Substitutions in a minibinder against a MarR family regulator

The target is a MarR family DNA-binding transcriptional regulator from Bacillales.

Target sequence: MQEMSGLDLIDLLGERHFGLRRIAEELWNERGDVAISNSEWFVMTRIGSGEPTIAEVSRQVDITRQATHKLIRKMLEKGLVAVSDDERNRKVKRVRLTELGYKCYENNEELKAELEARIAEAIGTDKVAALKAILAMDWGLKNRES

Starting binder sequence: GPLTPQEQLAQAVEVARELVAQVDNPSLRDAYEYLARVVARNGDDLDDYDAKDDADFLRNSVRRVRRKLRQ

All structures and binding effects here are model predictions, so experiments might show something different.

1. Problem: Is binding gained or reduced with Ala31Tyr in the starting binder, the first template? Solution: Greatly reduced, by prediction. Ala31, in helix 2, rests against target Phe18, and the mutant cannot be placed on the target with confidence. A tyrosine ring is probably too large for the space alanine fills.

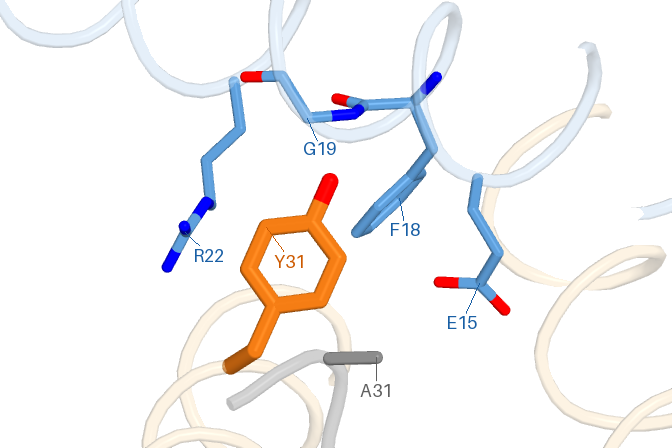
Ala31Tyr laid onto the template's pose, with the old side chain in gray, the new one in orange and target Glu15, Phe18, Gly19 and Arg22 in blue. In every panel, a dashed line is a polar contact in that particular model; the description keeps to bonds found in a majority of the models.

2. Problem: Can I order Asp48Glu with Asp53Tyr without worrying about losing binding? Solution: Yes, predicted binding improves. In helix 3, Tyr53 trades a salt bridge with target Arg21 for packing against target His17 and Arg21, plus hydrogen bonds to His17 and the target's Phe18 backbone. Binder Asp50 picks up a bridge to Arg21 and loses its hydrogen bond to target Ser37. Glu48, in the same helix, gives up a bridge to target Lys70. The tyrosine's contacts are suggestive, but neither substitution is tested alone. Both enter the template.

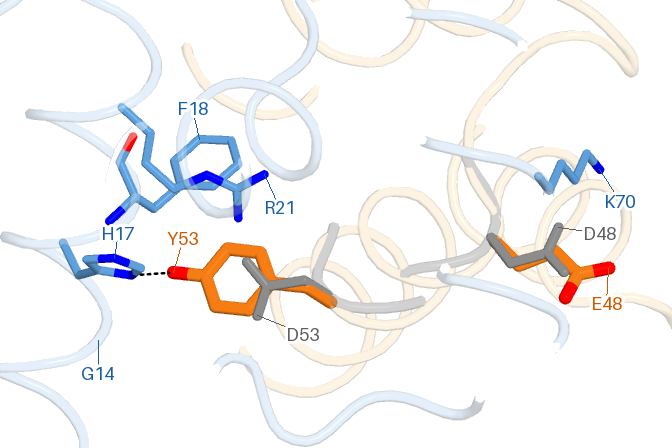
Asp53Tyr and Asp48Glu with target Gly14, His17, Phe18, Arg21 and Lys70.

3. Problem: Does Leu46Asp with Asp54Glu damage binding to the target? Solution: It does; modelled binding suffers badly. Loop residue 46 goes from grazing target Lys74 to lying against target Lys70, while binder Asp47 loses its salt bridge to Lys74. In helix 3, Glu54 loses the bridge to target Arg21. A new bridge from binder Arg41 to target Glu25 evidently fails to compensate, and the blame cannot be divided between the substitutions.

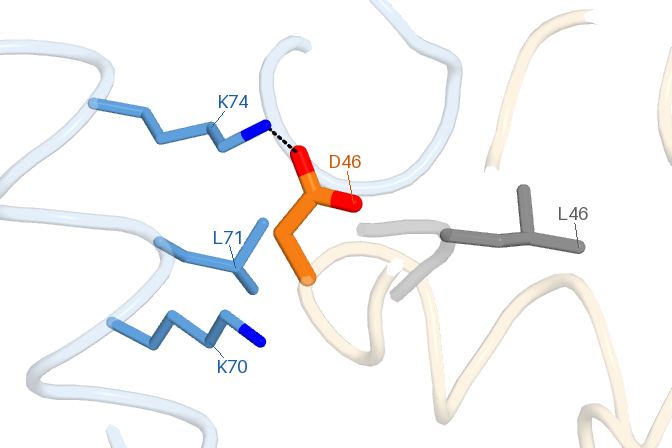
Leu46Asp, with the old binder laid onto the new pose, beside target Lys70, Leu71 and Lys74.

4. Problem: If the template acquires Tyr49Met, which direction would binding move? Solution: Upward, the model predicts. Both side chains pack against target Ile63 from helix 3, and binder Asp54 loses its salt bridge to target Arg21. These contacts do not explain the gain, although flexible methionine may fit the nonpolar surface more easily than a rigid ring. Met49 is carried forward.

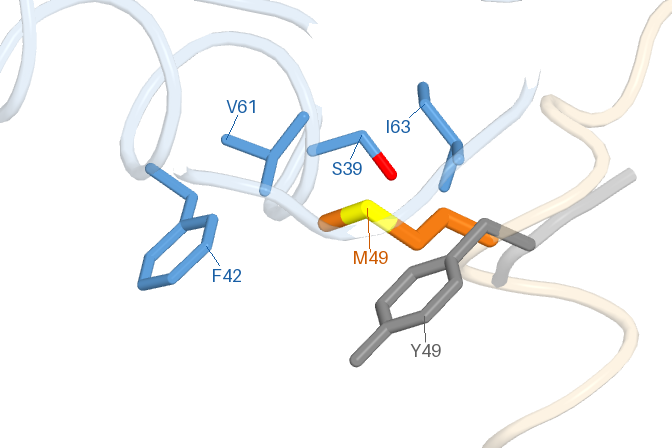
Tyr49Met with target Ser39, Phe42, Val61 and Ile63.

5. Problem: Is binding gained or reduced with Leu35Trp? Solution: Sharply reduced, in the model. Either residue contacts target Phe18 from helix 2. However, binder Tyr53 loses its hydrogen bond to the Phe18 backbone, and the salt bridge with target Arg21 passes from binder Asp50 to Asp54. The bulky indole may disturb these neighboring contacts.

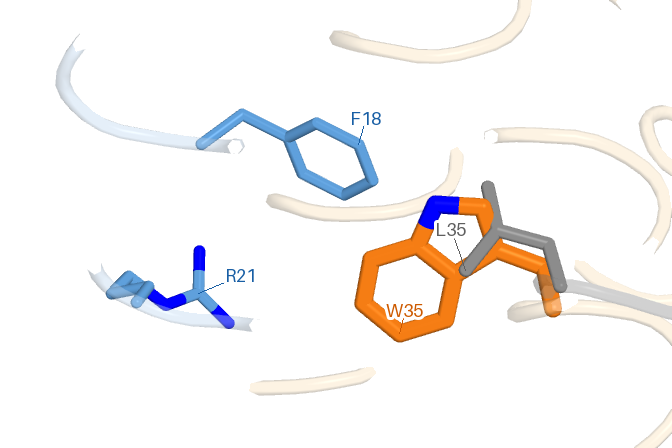
Leu35Trp beside target Phe18 and Arg21.

6. Problem: Can I order Ser27Leu without fear of losing binding? Solution: Yes, binding is expected to improve. In the template, Ser27 of helix 2 only brushes target Gln2 and Glu3. Leucine settles against target Glu3, Met4 and Glu15, probably burying nonpolar surface that serine is too short and polar to cover. Leu27 joins the template.

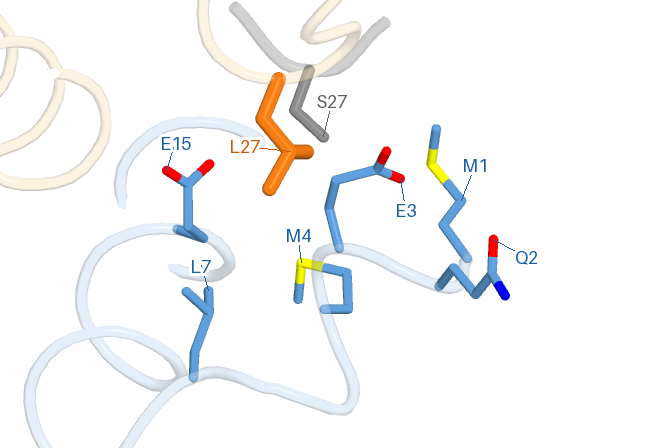
Ser27Leu with target Met1, Gln2, Glu3, Met4, Leu7 and Glu15.

7. Problem: Does Ser61Leu damage binding to the target? Solution: It doesn't; computed binding is about the same. Serine and leucine alike make only glancing contact with target Glu15 from helix 3, so the larger side chain seems to find little to grip. The template keeps Ser61.

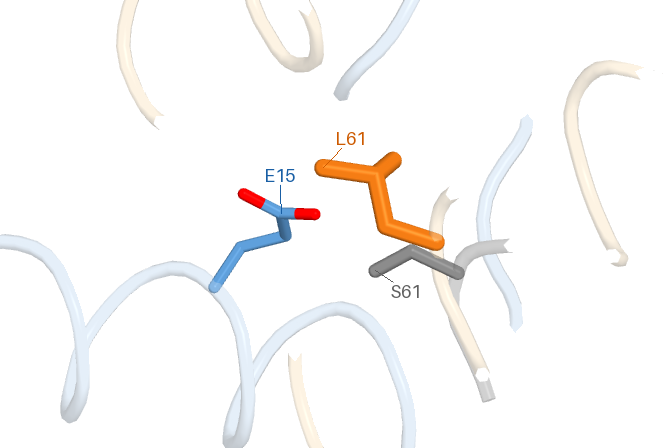
Ser61Leu next to target Glu15.

8. Problem: Supposing the template acquires Phe57Met, which way would binding move? Solution: Downward, by prediction. Methionine touches the same target residues from helix 3, namely Gly14, Glu15 and Phe18, so no lost partner explains the drop. A flat ring may cover the shallow surface over the glycine better than a flexible chain.

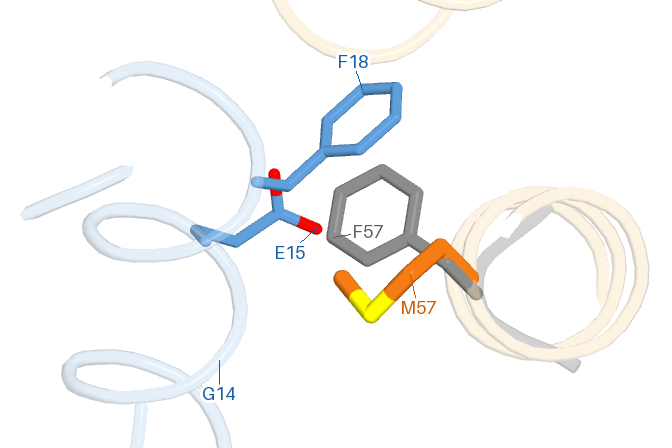
Phe57Met with target Gly14, Glu15 and Phe18.

9. Problem: Is binding gained or reduced with Tyr53Trp? Solution: Reduced, according to the model. Tryptophan still leans on target His17, but loses the tyrosine's hydrogen bonds and its packing against target Phe18 and Arg21. Binder Asp54 also replaces Asp50 in the bridge to Arg21. The larger ring apparently fits this site less well.

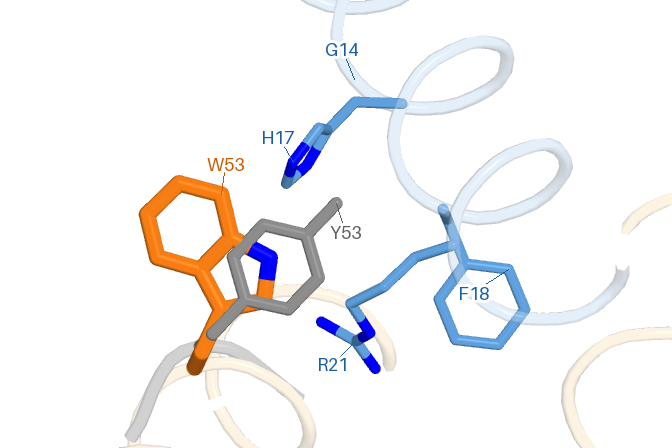
Tyr53Trp among target Gly14, His17, Phe18 and Arg21.

10. Problem: Can I order Pro26Asn with Tyr53Phe without worrying about binding? Solution: No, predicted binding drops. In helix 2, residue 26 exchanges packing against target Glu3 for a backbone hydrogen bond to it. Phe53 stays against target His17 and Arg21, but has no hydroxyl to bond with His17 or the target's Phe18 backbone. That loss is a plausible cause, though the paired substitution leaves it unproven.

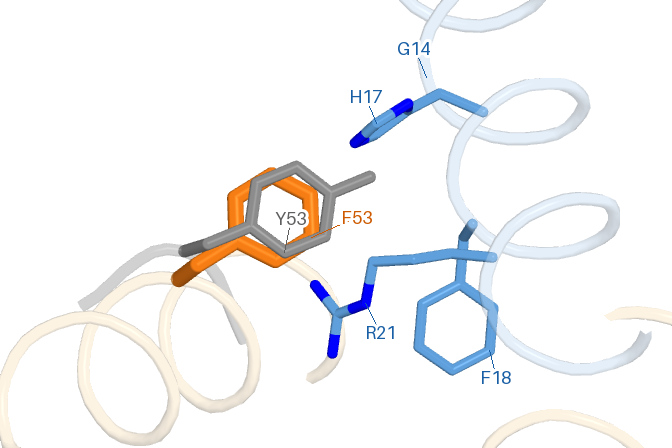
Tyr53Phe with target Gly14, His17, Phe18 and Arg21.

11. Problem: Does Asn60Lys with Arg64Trp damage binding? Solution: It does; binding is predicted to suffer. In helix 3, Lys60 turns a hydrogen bond with target Asp11 into a salt bridge. Trp64 stays against target Leu7 but cannot make arginine's bridges to target Asp11 and Glu15, and binder Leu27 loses its packing against Glu15. The new charge pair may be too little to repay these losses.

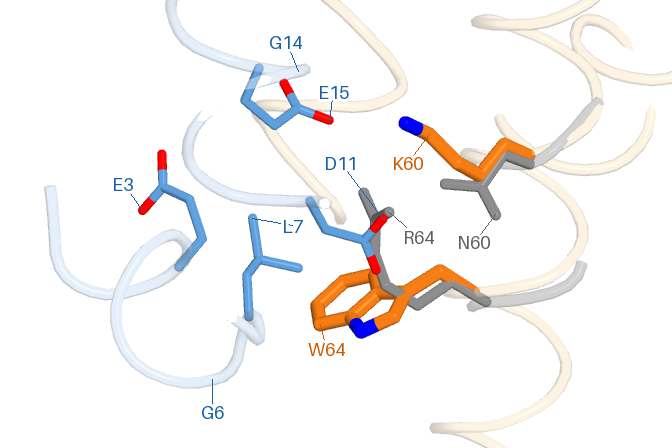
Arg64Trp and Asn60Lys with target Glu3, Gly6, Leu7, Asp11, Gly14 and Glu15.

12. Problem: If the template takes on Glu48Leu, where would binding go? Solution: Downward, the computation suggests. Both side chains lie against target Ala67, but binder Asp47 loses its packing against target Leu71, as does binder Asp50 against target Ser39. Leucine may shift the start of helix 3 and the preceding loop without adding a useful contact of its own.

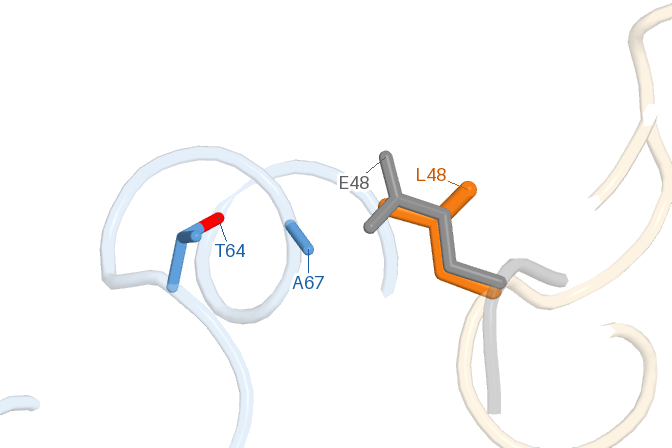
Glu48Leu beside target Thr64 and Ala67.

13. Problem: Is binding gained or reduced with Asp50Glu? Solution: Predicted binding is greatly reduced. Asp50, in helix 3, forms a salt bridge with target Arg21 and hydrogen bonds with both the side chain and backbone of target Ser39. The mutant yields no reliable bound structure. Since glutamate keeps the charge, its extra length is the likely trouble.

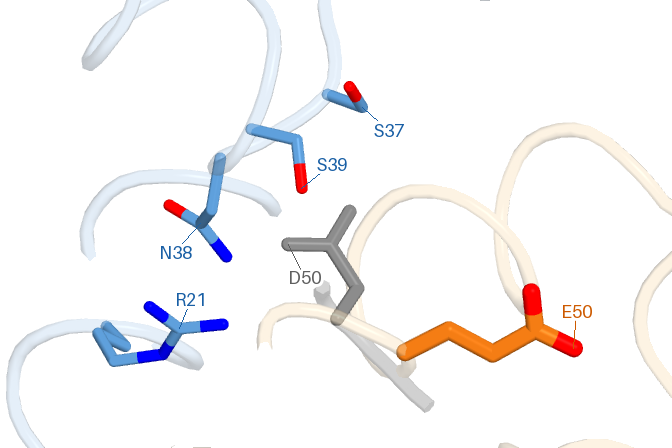
Asp50Glu laid onto the template's pose, with target Arg21, Ser37, Asn38 and Ser39.

14. Problem: Can I order Asp50Ala without risking a loss of binding? Solution: No, binding is expected to fall steeply. Alanine has no carboxylate to offer target Arg21 and Ser39, and the model finds no convincing way to seat the mutant. A small side chain alone appears insufficient at this polar site.

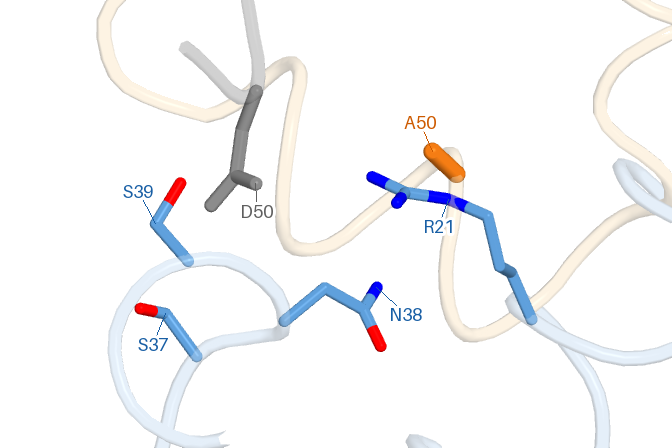
Asp50Ala placed on the template's pose, beside target Arg21, Ser37, Asn38 and Ser39.

15. Problem: Does Ser61Asn with Arg64Val harm binding to the target? Solution: It does; modelled binding weakens. Asn61 gains a hydrogen bond to target Glu15, but Val64 gives up the packing against target Leu7 and the salt bridges to target Asp11 and Glu15. Binder Ala31 also loses its packing against target Phe18. Both mutants lacking Arg64 fare worse, which suggests that it matters, though neither isolates it.

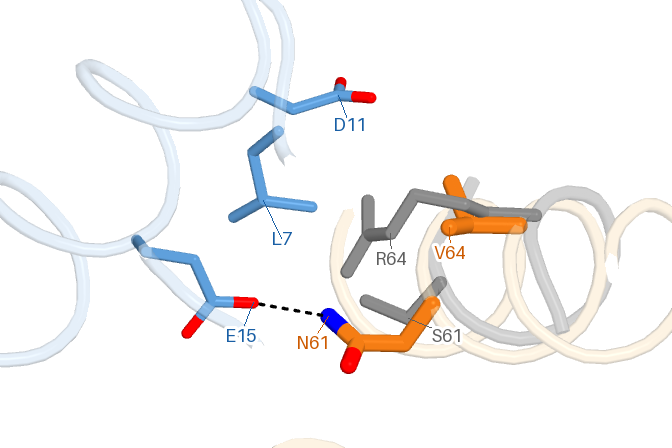
Arg64Val and Ser61Asn with target Leu7, Asp11 and Glu15.

16. Problem: Were the template to acquire Asp45Tyr, which direction would binding move? Solution: Downward, in the prediction. This loop residue keeps its backbone hydrogen bond to target Lys74, so the local contact does not explain the result. Farther away, binder Tyr53 and Phe57 lose packing against target Phe18 and Gly14, respectively, which may reflect a small shift of the binder.

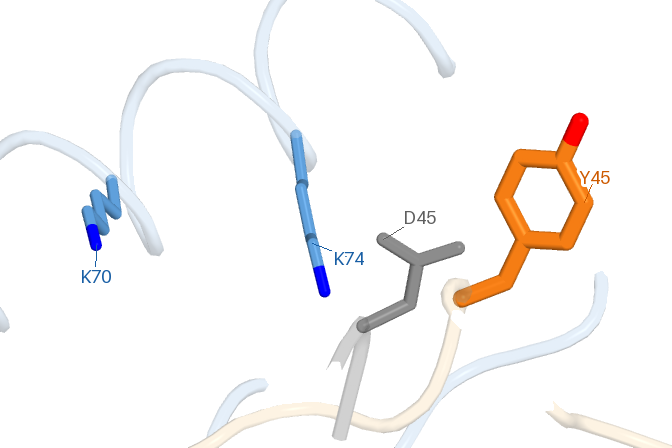
Asp45Tyr near target Lys70 and Lys74.

17. Problem: Is binding gained or reduced with Asp50Asn? Solution: Reduced, as modelled. Asparagine hydrogen bonds to target Arg21, Glu25 and Asn38, replacing aspartate's salt bridge and its bonds to target Ser39. The loss is milder than with glutamate or alanine, suggesting that a polar group of matching size does part of the job without the charge.

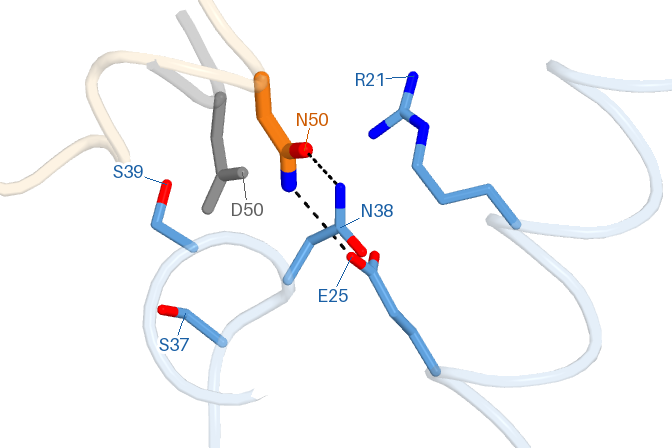
Asp50Asn with target Arg21, Glu25, Ser37, Asn38 and Ser39.

18. Problem: Can I order Asp47Trp without worrying about losing binding? Solution: No, a large drop is predicted. In the loop, tryptophan removes a like-charge pairing with target Glu40 and spreads across target Ser39, Glu40, Lys70, Leu71 and Lys74. Yet it forfeits the salt bridge to Lys74, binder Asp45 loses its hydrogen bond to that lysine, and binder Asp50 loses its bridge to target Arg21. Broader packing seems a poor exchange for these polar links.

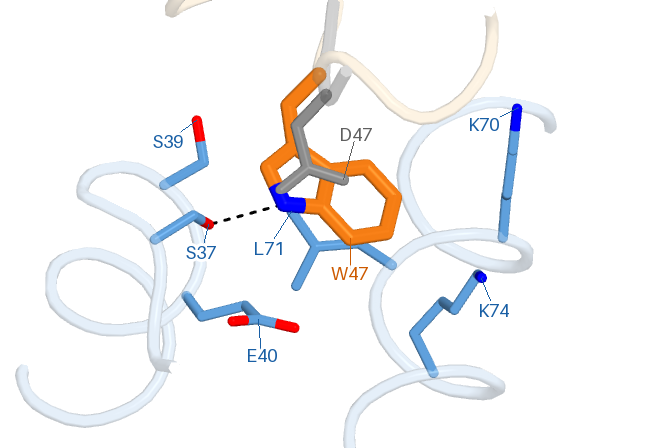
Asp47Trp with target Ser37, Ser39, Glu40, Lys70, Leu71 and Lys74.

19. Problem: Does Asp50Ser damage binding to the target? Solution: It does; computed binding suffers severely, and no dependable complex emerges. Serine can form hydrogen bonds, but it is uncharged and probably too short to link target Arg21 and Ser39 as aspartate does.

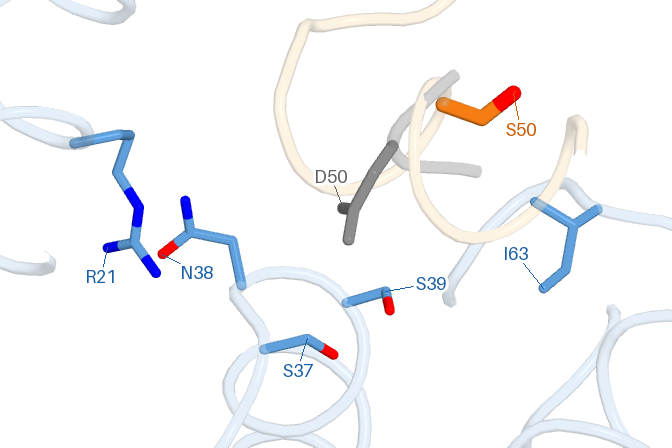
Asp50Ser laid onto the template's pose, with target Arg21, Ser37, Asn38, Ser39 and Ile63.

The best design is mutant 6, which carries Ser27Leu, Asp48Glu, Tyr49Met and Asp53Tyr. It is predicted to bind far better than the starting binder, and its interface is modelled with confidence.

Final binder sequence: GPLTPQEQLAQAVEVARELVAQVDNPLLRDAYEYLARVVARNGDDLDEMDAKYDADFLRNSVRRVRRKLRQ

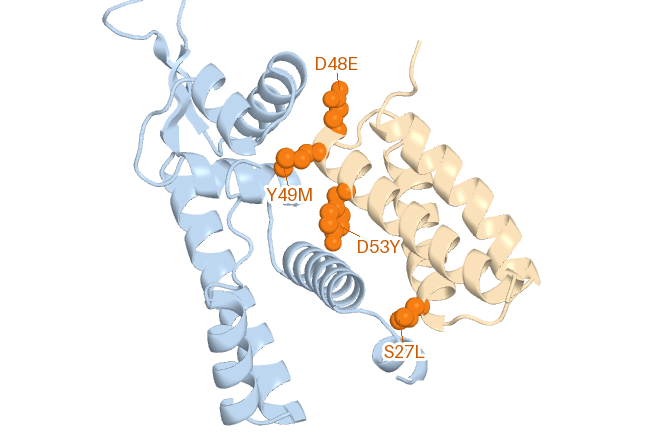
The final complex, with the target in pale blue, the binder in pale orange and the side chains that differ from the start as orange spheres.

Against this target, the predictions favor a precise polar center surrounded by well-fitted packing. At that center, binder position 50 needs aspartate to join target Arg21 and Ser39, and longer, shorter and neutral replacements all fare worse. Nearby, tyrosine is favored at position 53, where it both packs and hydrogen bonds at target His17 and Phe18.

For packing, the predictions favor leucine at binder position 27 against target Glu3, Met4 and Glu15, methionine at 49 against target Ser39, Phe42 and Ile63, and phenylalanine at 57 over target Gly14, Glu15 and Phe18. Binder Ala31, Tyr34 and Leu35 complete the cover of Phe18. At the edges, polar residues appear worth keeping: binder Asp45 and Asp47 at target Lys74, binder Glu48 beside target Ala67, binder Asn60 at target Asp11, and binder Arg64 across target Asp11 and Glu15.

The predictions argue against bulky rings at binder positions 31, 35, 45 and 47, against enlarging the ring at 53, and against the combination of Leu46Asp and Asp54Glu. Added bulk seems to pay where it reaches uncovered target surface and leaves the polar network around binder Asp47 and Asp50 intact.